The binder covers a mostly helical patch of the histone-lysine N-methyltransferase EHMT1 from Portunus trituberculatus, where leucines and alanines lie among polar side chains, bordered by loops.

The target sequence, possibly a single domain, is: MESSHPGNADELTGAMMKEKVTEELIIAVREGDEACMMLALTKDARPEVTVSNNAGKSECLVCIAATEGHDHLLPHLLQAGLSIEGGGTTDRTPLMLAAEKGHTLTVKALLTLGANSLKTDSGGKTVVVVTLVSRGYYR

The starting binder, an antibody Fv, is: VH: EVQLLESGGGLVRPGGSLRLSCAASEFTFSDYRMVWVRQAPGKGLEWVSAIRDDGSSTYYADSVKSRFTISRDNSKNTLYLQMNSLRAEDTAVYYCARPIKYNPGTLELWGRGTLVTVSS VL: QSVLTQPPSVSAAPGQKVAVSCSGSSSIIELMPISWYQQLPGTAPKLLIYDNNKRPSGIPDRFSGSKSGTSATLGITGLQTGDEADYYCGTLDPPSGAIVFGGGTRLTVL

The predicted pose of the binder on its target:
């Protein structure tokens, strides 16, 4: 099915390509695939995209990388303009997500990059408290 | 041929206001984040402010927060910096800059700059 | 403090080579990509190196970049009098979202 107006076809094709490469970006970030992530970014993927998590909240790509333990992606995602403190409707920071999952190297990378260990979630819990609860140290 | 051209600089007294403009040409302005960087006479470069491609988010240096407002009009391919409550330390050449699209931490294209002088 | 430190000046003769260093006050420079900018006298800055070691189109290969640990280096070979300029390193500071620049290094070619 083709557009009868060249300008409309160009706009629709551009929007569809951006959507496709943004989906490729999301997959690359989940998988920890730096090369695919960088390729998607150079093909005009939108790094500001957010994705629903298991709790029905949305999370930015920095949050996803932190949850999956992909510390090697963090500098590139931050360089692409994403916040080290995360984004979306989630109340958990990337630092909390990495700590909750036990991703020690990712926690170290986030702290080295200046993540704020004193931020609290909606329940007032810091990364220390989140870590201790999630790993069974506290009730 | 790809260009950024700043305007609106001048002499202003402390406490005054100026509005800088940056006209973009020969590229798709709406695809890019945009940045203001300033350079005081004889000094180094200082990042001032940034704005997303669609204008949805703005970012400011602590030294200018609440006094400066970055904005853009994508229909006119123009970036703006509204500067209020100007101080002597705001005296600088102001550059607009276009980052690399996928790497807004790196400033690929720079304008010629416009001089702002804040003096009694 | 996320501060990029550069020597205030370097000098070398035409045809020689020179290195300009950029070091961070923290480990942030170790993880974040570094860019280099050239500012010729009386002109706007120009991007010279990005992503630590990549050259934009039109930048000759006698300009090079490298990074090791918390230090980055801009290398210039075959120096020409037209290379007399101020050189700035820059990187993103993730907590602020700002670009942090070094203080600049003035290169003098005899």
């Amino acid at each position: 099915m083709e557009s009868s107006h060249p300008g409309n076809a160009d706009e629709l094709t551009g929007a569809m390509m951006k959507e496709k490469v943004t989906e490729e970006l999301i997959i690359a970030v989940r998988e920890g695939d730096e090369a695919c992530m960088m390729l998607a970014l150079t093909k005009d993927a939108r790094p500001e995209v957010t994705v629903s998590n298991n709790a029905g909240k949305s999370e930015c790509l920095v949050c996803i990388a932190a949850t999956e333990g992909h510390d090697h992606l963090l500098p590139h995602l931050l360089q692409a303009g994403l916040s080290i403190e995360g984004g979306g409707t989630t109340d958990r920071t990337p630092l909390m997500l990495a700590a909750e999952k036990g991703h020690t190297l990712t926690v170290k990378a986030l702290l080295t990059l200046g993540a704020n260990s004193l931020k609290t979630d909606s329940g007032g819990k810091t990364v220390v408290v989140v870590t201790l609860v999630s790993r069974g140290y506290y009730r | 041929e790809v260009q950024l051209l700043e305007s609106g600089g001048g002499l202003v007294r402390p406490g005054g206001s100026l509005r800088l403009s940056c006209a973009a040409s020969e590229f798709t302005f709406s695809d890019y984040r945009m940045v203001w960087v300033r350079q005081a006479p004889g000094k180094g470069l200082e990042w001032v402010s940034a704005i997303r491609d669609d204008g949805s988010s703005t970012y400011y240096a602590d030294s200018v927060k609440s006094r400066f407002t970055i904005s853009r009009d994508n229909s006119k391919n123009t970036l703006y910096l509204q500067m209020n409550s100007l101080r002597a330390e705001d005296t600088a050449v102001y550059y607009c800059a276009r980052p690399i699209k996928y790497n807004p931490g790196t400033l690929e294209l720079w304008g010629r700059g416009t001089l702002v002088t804040v003096s009694s | 403090q996320s501060v990029l430190t550069q020597p205030p000046s370097v000098s070398a003769a035409p045809g020689q080579k020179v290195a300009v260093s950029c070091s961070g006050s923290s480990s942030i420079i170790e993880l974040m990509p570094i860019s280099w900018y050239q500012q010729l006298p009386g002109t706007a800055p120009k991007l010279l190196i990005y992503d630590n070691n990549k050259r934009p189109s039109g930048i000759p290969d006698r300009f090079s970049g490298s990074k090791s640990g918390t230090s980055a280096t801009l290398g210039i070979t075959g120096l020409q009098t037209g290379d007399e300029a101020d050189y700035y390193c820059g990187t993103l500071d993730p907590p602020s979202g700002a670009i942090v620049f070094g203080g600049g290094t003035r290169l003098t070619v005899l």

Numbering is sequential along each chain. Binder residues are marked heavy or light, and all others belong to the target. Every structure here is predicted, and every outcome is computed from those structures, not measured.

At the start, heavy CDR-H3 lies against L41, T42, Q79 and A80, while light CDR-L1 and CDR-L3 cover P75, L78, Q79, I84, A109 and T112 to G114. Each trial edits the running best and is compared with it.

After light S27G, does predicted binding go down? No, it goes up, and the edit is carried forward. This CDR-L1 position only grazes T112, as serine or as glycine. Glycine may let the loop settle more comfortably, but the contacts do not explain the gain.

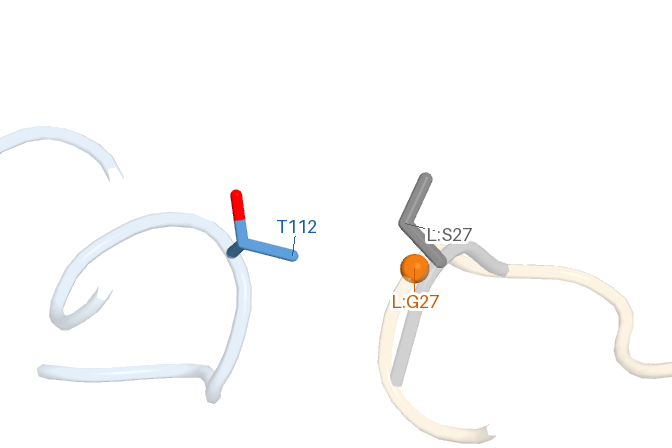
Light S27G is shown near T112, with the old side chain gray, the new one orange and target residues blue. In every panel, a dashed line is a polar contact in that particular model; the text counts only contacts that most of the models share.

Does heavy D31E hurt predicted binding? No, it is essentially unchanged, and the edit is dropped. Neither acid makes a lasting target contact from this CDR-H1 position, so the extra length seems to offer nothing.

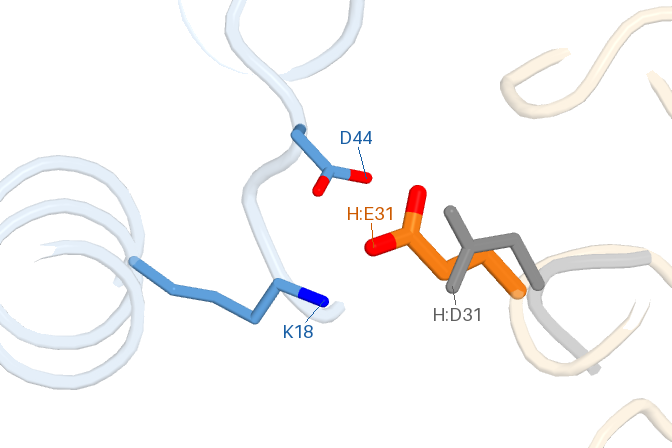
Heavy D31E is shown with K18 and D44.

Is the effect of heavy K101R with light P94Y on predicted affinity positive, negative or null? Strongly negative, so the pair is dropped. Beforehand, heavy K101 in CDR-H3 brushes D44, and light P94 in CDR-L3 nestles against L78, I84 and L113. Afterwards, the binder cannot be placed reliably. Tyrosine may be too bulky for that hydrophobic spot, but this trial cannot separate the edits.

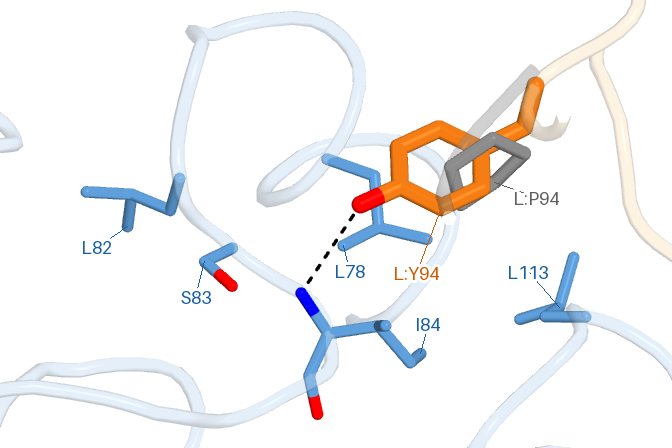
Light P94Y is shown with L78, I84, L113 and their neighbours.

After light P33D, does predicted binding fall? Yes, it falls, and the edit is dropped. The CDR-L1 proline rests against Q79. Aspartate keeps that contact and, having the backbone NH that proline lacks, adds a backbone hydrogen bond to Q79. Heavy R52 also meets E48. However, heavy N103 and heavy T106 lose their hydrogen bonds to Q79, which may outweigh those gains.

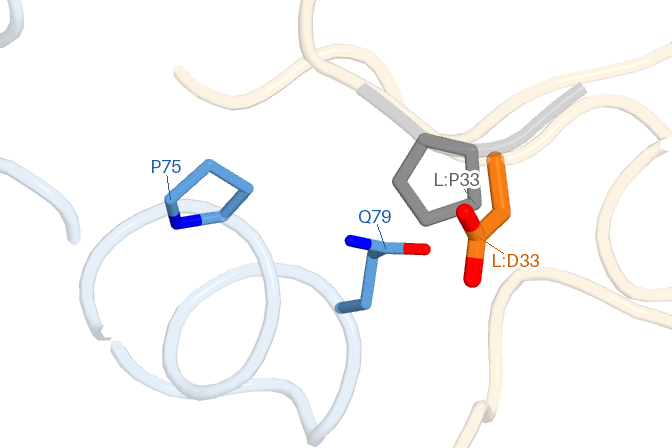
Light P33D is shown with P75 and Q79.

Does heavy Y59W harm predicted binding? No, it stays about the same, and the edit is dropped. Neither ring at this CDR-H2 position engages the target consistently. Heavy R52 comes against E48, with no evident benefit.

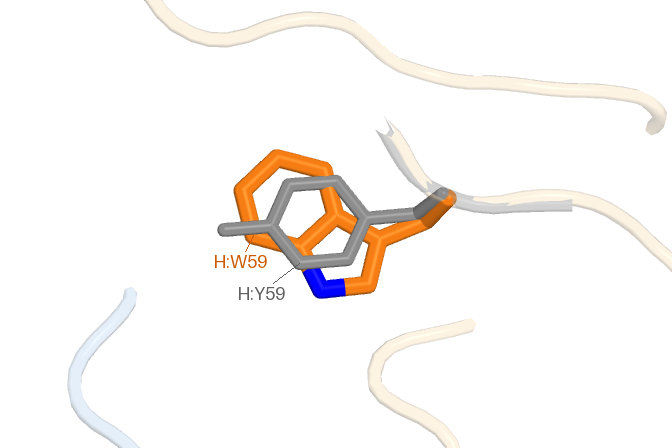
Heavy Y59W is shown with no target residue close enough to draw.

Is the predicted effect of light I28T on affinity positive, negative or null? Null, so it is dropped. In CDR-L1, isoleucine leans on L113, whereas threonine hydrogen-bonds to the T112 backbone. The nonpolar and polar contacts appear to be an even trade.

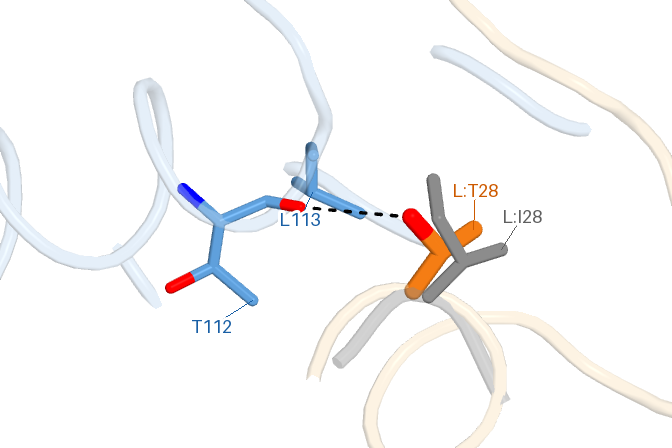
Light I28T is shown with T112 and L113.

With heavy P104S and light L31Y, does predicted binding go down? No, it rises, and both edits are carried forward. Heavy P104 in CDR-H3 lies against Q79 and A80, while serine there hydrogen-bonds to the Q79 backbone through its own backbone and its hydroxyl. Light Y31 in CDR-L1 covers A109, T112 and L113, as leucine does, but with a broader side chain.

Heavy Y102 also leaves T42, gaining contact with P47 and A80 and a hydrogen bond to D44. Heavy T106 loses its bond to Q79, and light M32 its contact there. Backbone bonding and fuller packing are both plausible causes, and neither edit can take the credit alone.

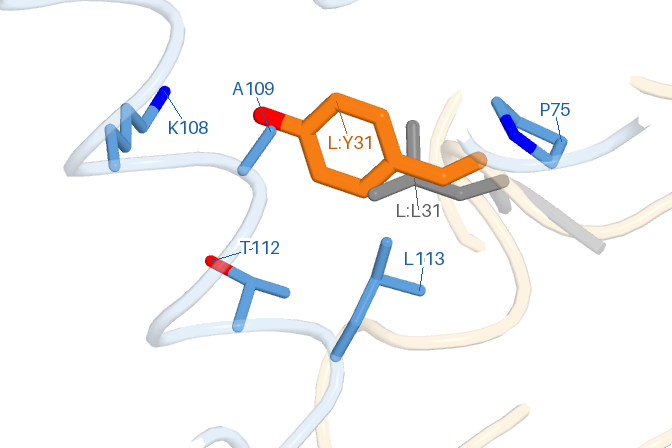
Light L31Y is shown with A109, T112, L113 and their neighbours.

Does light I28S hurt predicted binding? No, it holds level, and the edit is dropped. In this running best, isoleucine only skims T112 and L113, and serine sits against L113. As with threonine, this position seems not to need a large hydrophobic side chain.

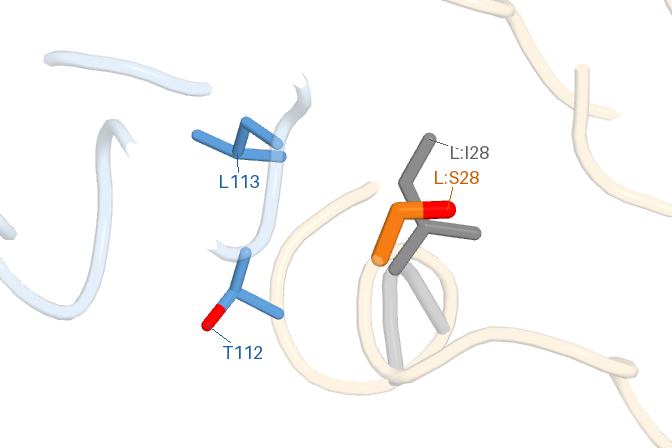
Light I28S is shown with T112 and L113.

Is the effect of heavy R33E with heavy S104G on predicted affinity positive, negative or null? Sharply negative, and both are dropped. Beforehand, heavy R33 in CDR-H1 lies just within reach of G81, and heavy S104 bonds to the Q79 backbone. Afterwards, no dependable binding arrangement emerges. Reversing a charge near the target's backbone carbonyls could be responsible, as could losing the hydroxyl and loosening CDR-H3.

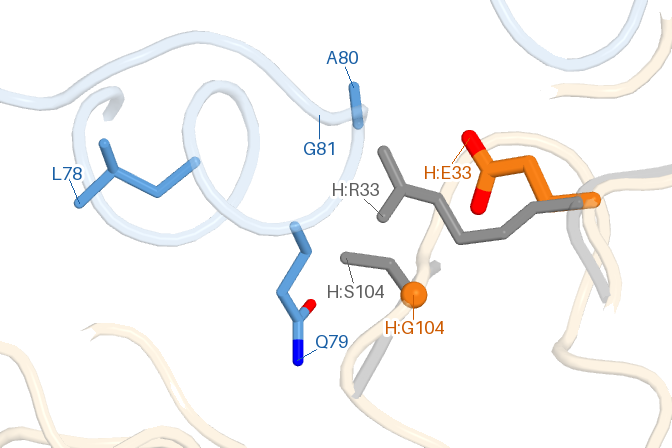
Heavy S104G and heavy R33E, laid onto the earlier design's pose, are shown with L78, Q79, A80 and G81.

After light E30Y, does predicted binding weaken? No, it stays level, and the edit is dropped. The CDR-L1 glutamate has only marginal contact with K108, and tyrosine finds no regular partner. The opposite charges probably contribute little.

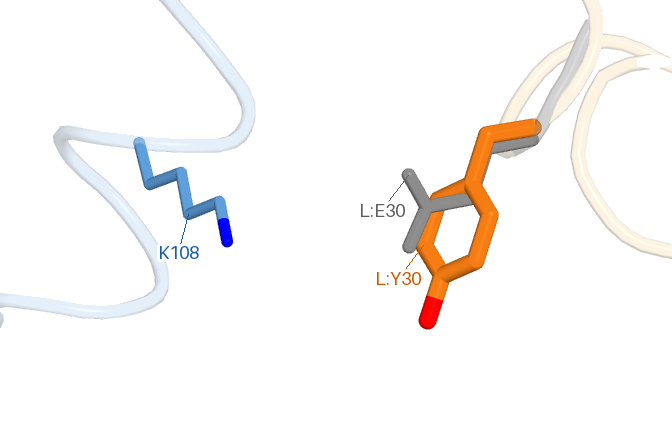
Light E30Y is shown with K108.

Do heavy N103S and heavy S104N hurt predicted binding? No, it hardly changes, and the pair is dropped. Heavy N103 touches and hydrogen-bonds to Q79, which the shorter serine scarcely reaches. Heavy N104 preserves serine's bonds to the Q79 backbone and adds packing. Heavy G105 gains a backbone hydrogen bond to Q79, and light M32 touches it again, so gains may offset the loss.

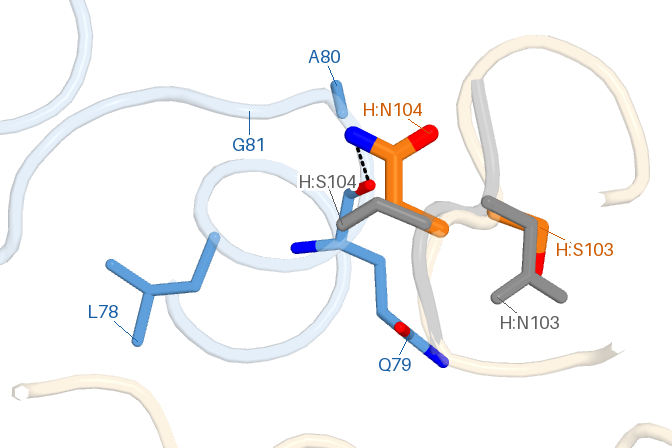
Heavy S104N and heavy N103S are shown with L78, Q79, A80 and G81.

Is the predicted effect of light L92R on affinity positive, negative or null? Null, and it is dropped. The CDR-L3 leucine sits against L78 and Q79, while arginine touches Q79 and G81 and hydrogen-bonds to Q79. The binder shifts: heavy Y102 trades D44, P47 and A80 for M38, heavy K101 meets D44, and heavy D31 approaches that same acid. The new bonds seem to come with a rearrangement that brings no net gain.

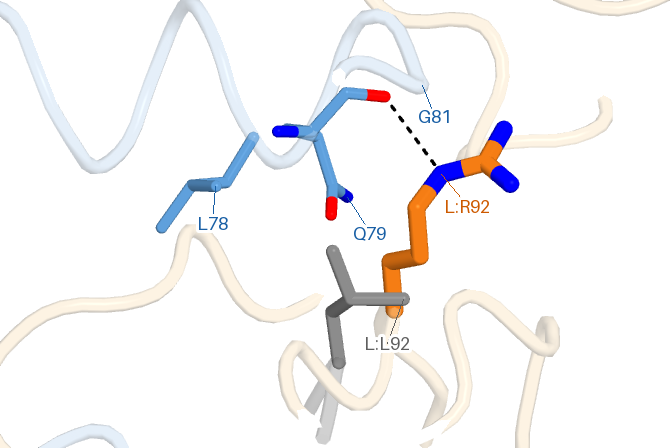
Light L92R is shown with L78, Q79 and G81.

With heavy Y102V and light L92S, does predicted binding go down? Yes, steeply, and both are dropped. Heavy Y102 in CDR-H3 spans L41, D44, P47 and A80 and hydrogen-bonds to D44, but valine reaches only L41. Light S92 loses L78 and hardly meets Q79. Light M32 regains Q79, while heavy D31 nears the like-charged D44. Shrinking both side chains probably leaves the interface underfilled, though their shares are unknown.

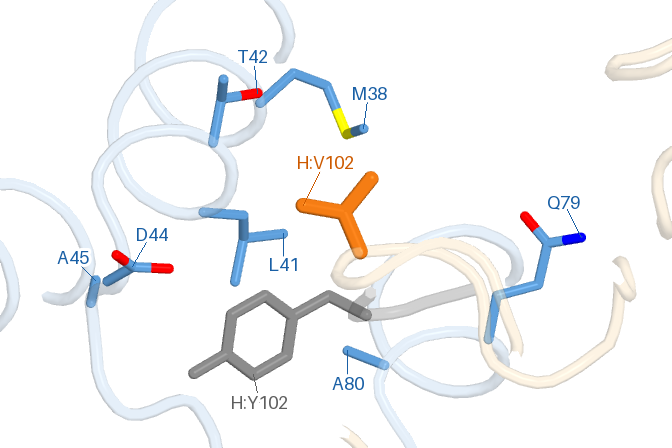
Heavy Y102V is shown with L41, D44, A80 and their neighbours.

Does light P33D, tried on the present running best, hurt predicted binding? No, it helps, and it is carried forward. Aspartate keeps proline's packing against Q79 and now hydrogen-bonds to it through both backbone and side chain. Light M32 regains Q79, heavy Y102 trades D44, P47 and A80 for M38, and heavy D31 moves near D44.

This same edit lowers predicted binding before heavy P104S and light L31Y are present. With them, heavy T106 has already released Q79 and heavy S104 holds its backbone, which may leave the glutamine's amide freer for aspartate.

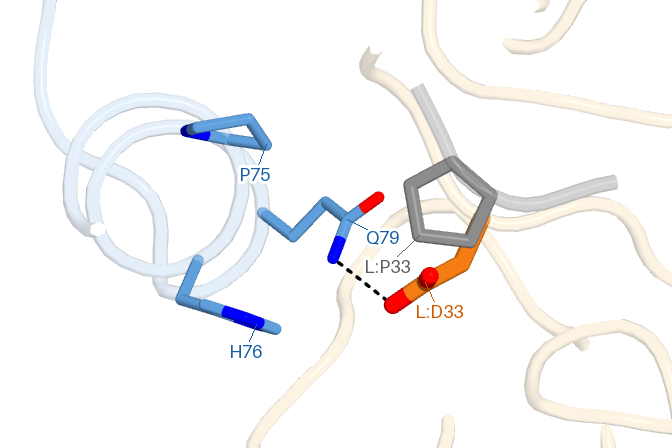
Light P33D is shown with P75, H76 and Q79.

Is the effect of light P94F on predicted affinity positive, negative or null? Strongly negative, so it is dropped. Proline fits against L78, I84 and L113, but with phenylalanine the binder has no trustworthy placement. This edit stands alone, suggesting that an aromatic ring is too large here or that CDR-L3 needs proline's rigidity.

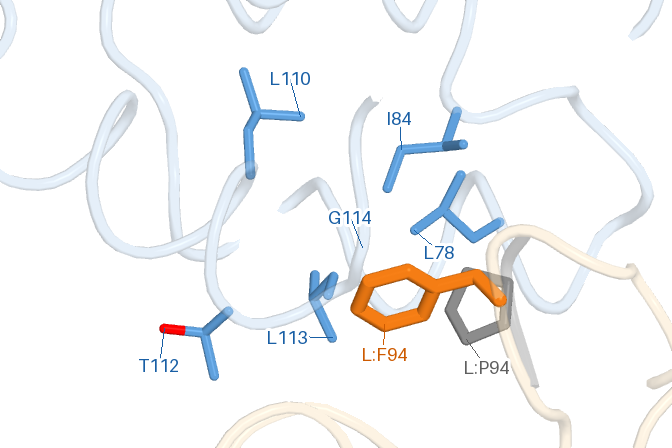
Light P94F, laid onto the earlier design's pose, is shown with L78, I84, L113 and their neighbours.

After heavy K101R alone, does predicted binding decline? No, it stays level, and the edit is dropped. Lysine only brushes D44, whereas arginine lies against it and forms a salt bridge, which may be worth little if exposed to water. This points to light P94Y as the likelier cause of the earlier paired loss, although the background differs.

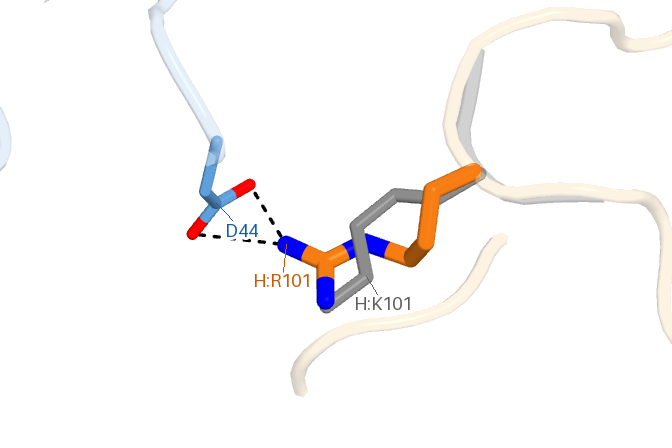
Heavy K101R is shown with D44.

Does heavy N103R hurt predicted binding? Yes, it hurts, and it is dropped. Asparagine rests against Q79, while the longer arginine only glances off M38 and Q79. Heavy Y102 leaves M38 to touch P47 and bond to D44 and the A45 backbone, but light D33 loses its hydrogen bonds to Q79. That disruption may explain the decline.

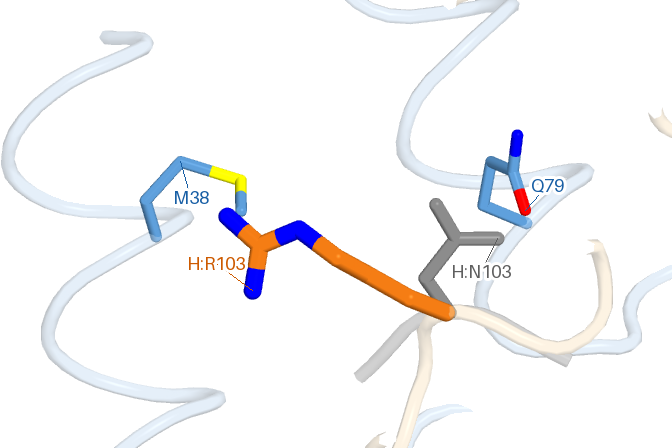
Heavy N103R is shown with M38 and Q79.

The overall best carries heavy P104S and light S27G, L31Y and P33D. It is predicted to bind far better than the start, with a confidently modelled interface.

Its sequence is: VH: EVQLLESGGGLVRPGGSLRLSCAASEFTFSDYRMVWVRQAPGKGLEWVSAIRDDGSSTYYADSVKSRFTISRDNSKNTLYLQMNSLRAEDTAVYYCARPIKYNSGTLELWGRGTLVTVSS VL: QSVLTQPPSVSAAPGQKVAVSCSGSSGIIEYMDISWYQQLPGTAPKLLIYDNNKRPSGIPDRFSGSKSGTSATLGITGLQTGDEADYYCGTLDPPSGAIVFGGGTRLTVL

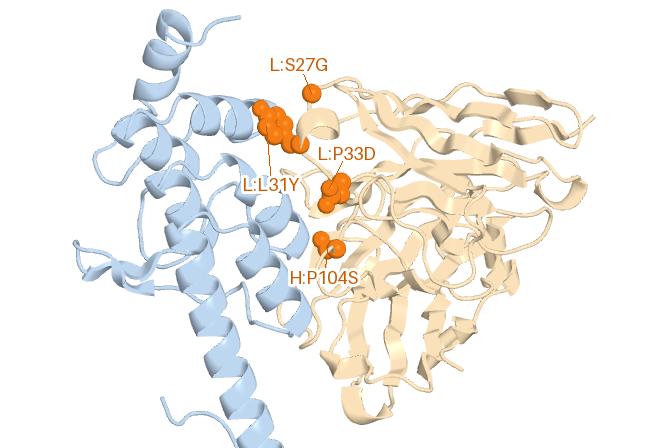
The whole final complex is shown with the target pale blue, the binder pale orange and side chains that differ from the start as orange spheres.

The predictions favor a binder that surrounds Q79 with compatible, compact polar groups: serine or possibly asparagine at heavy 104 for its backbone, a modest side chain at heavy 103, and aspartate at light 33, which helps only with heavy S104 and light Y31 present. They also favor covering the hydrophobic patch around L113, with light Y31 and light M32 on the helices and light P94 against L78 and I84.

Heavy Y102 and light L92 appear to supply useful bulk, although arginine is tolerated at light 92. Heavy R33 bonds to the A80 backbone and heavy D53 pairs with R46 in the final model, but neither is tested alone. The substitutions tried at light 28 and 30 and heavy 31, 59 and 101 make little predicted difference on their own.

The predictions argue against aromatic rings at light 94, arginine at heavy 103, shrinking heavy 102 and light 92 together, and combining heavy R33E with heavy S104G. They favor a new hydrogen bond or salt bridge only when it suits the whole interface, especially the network around Q79.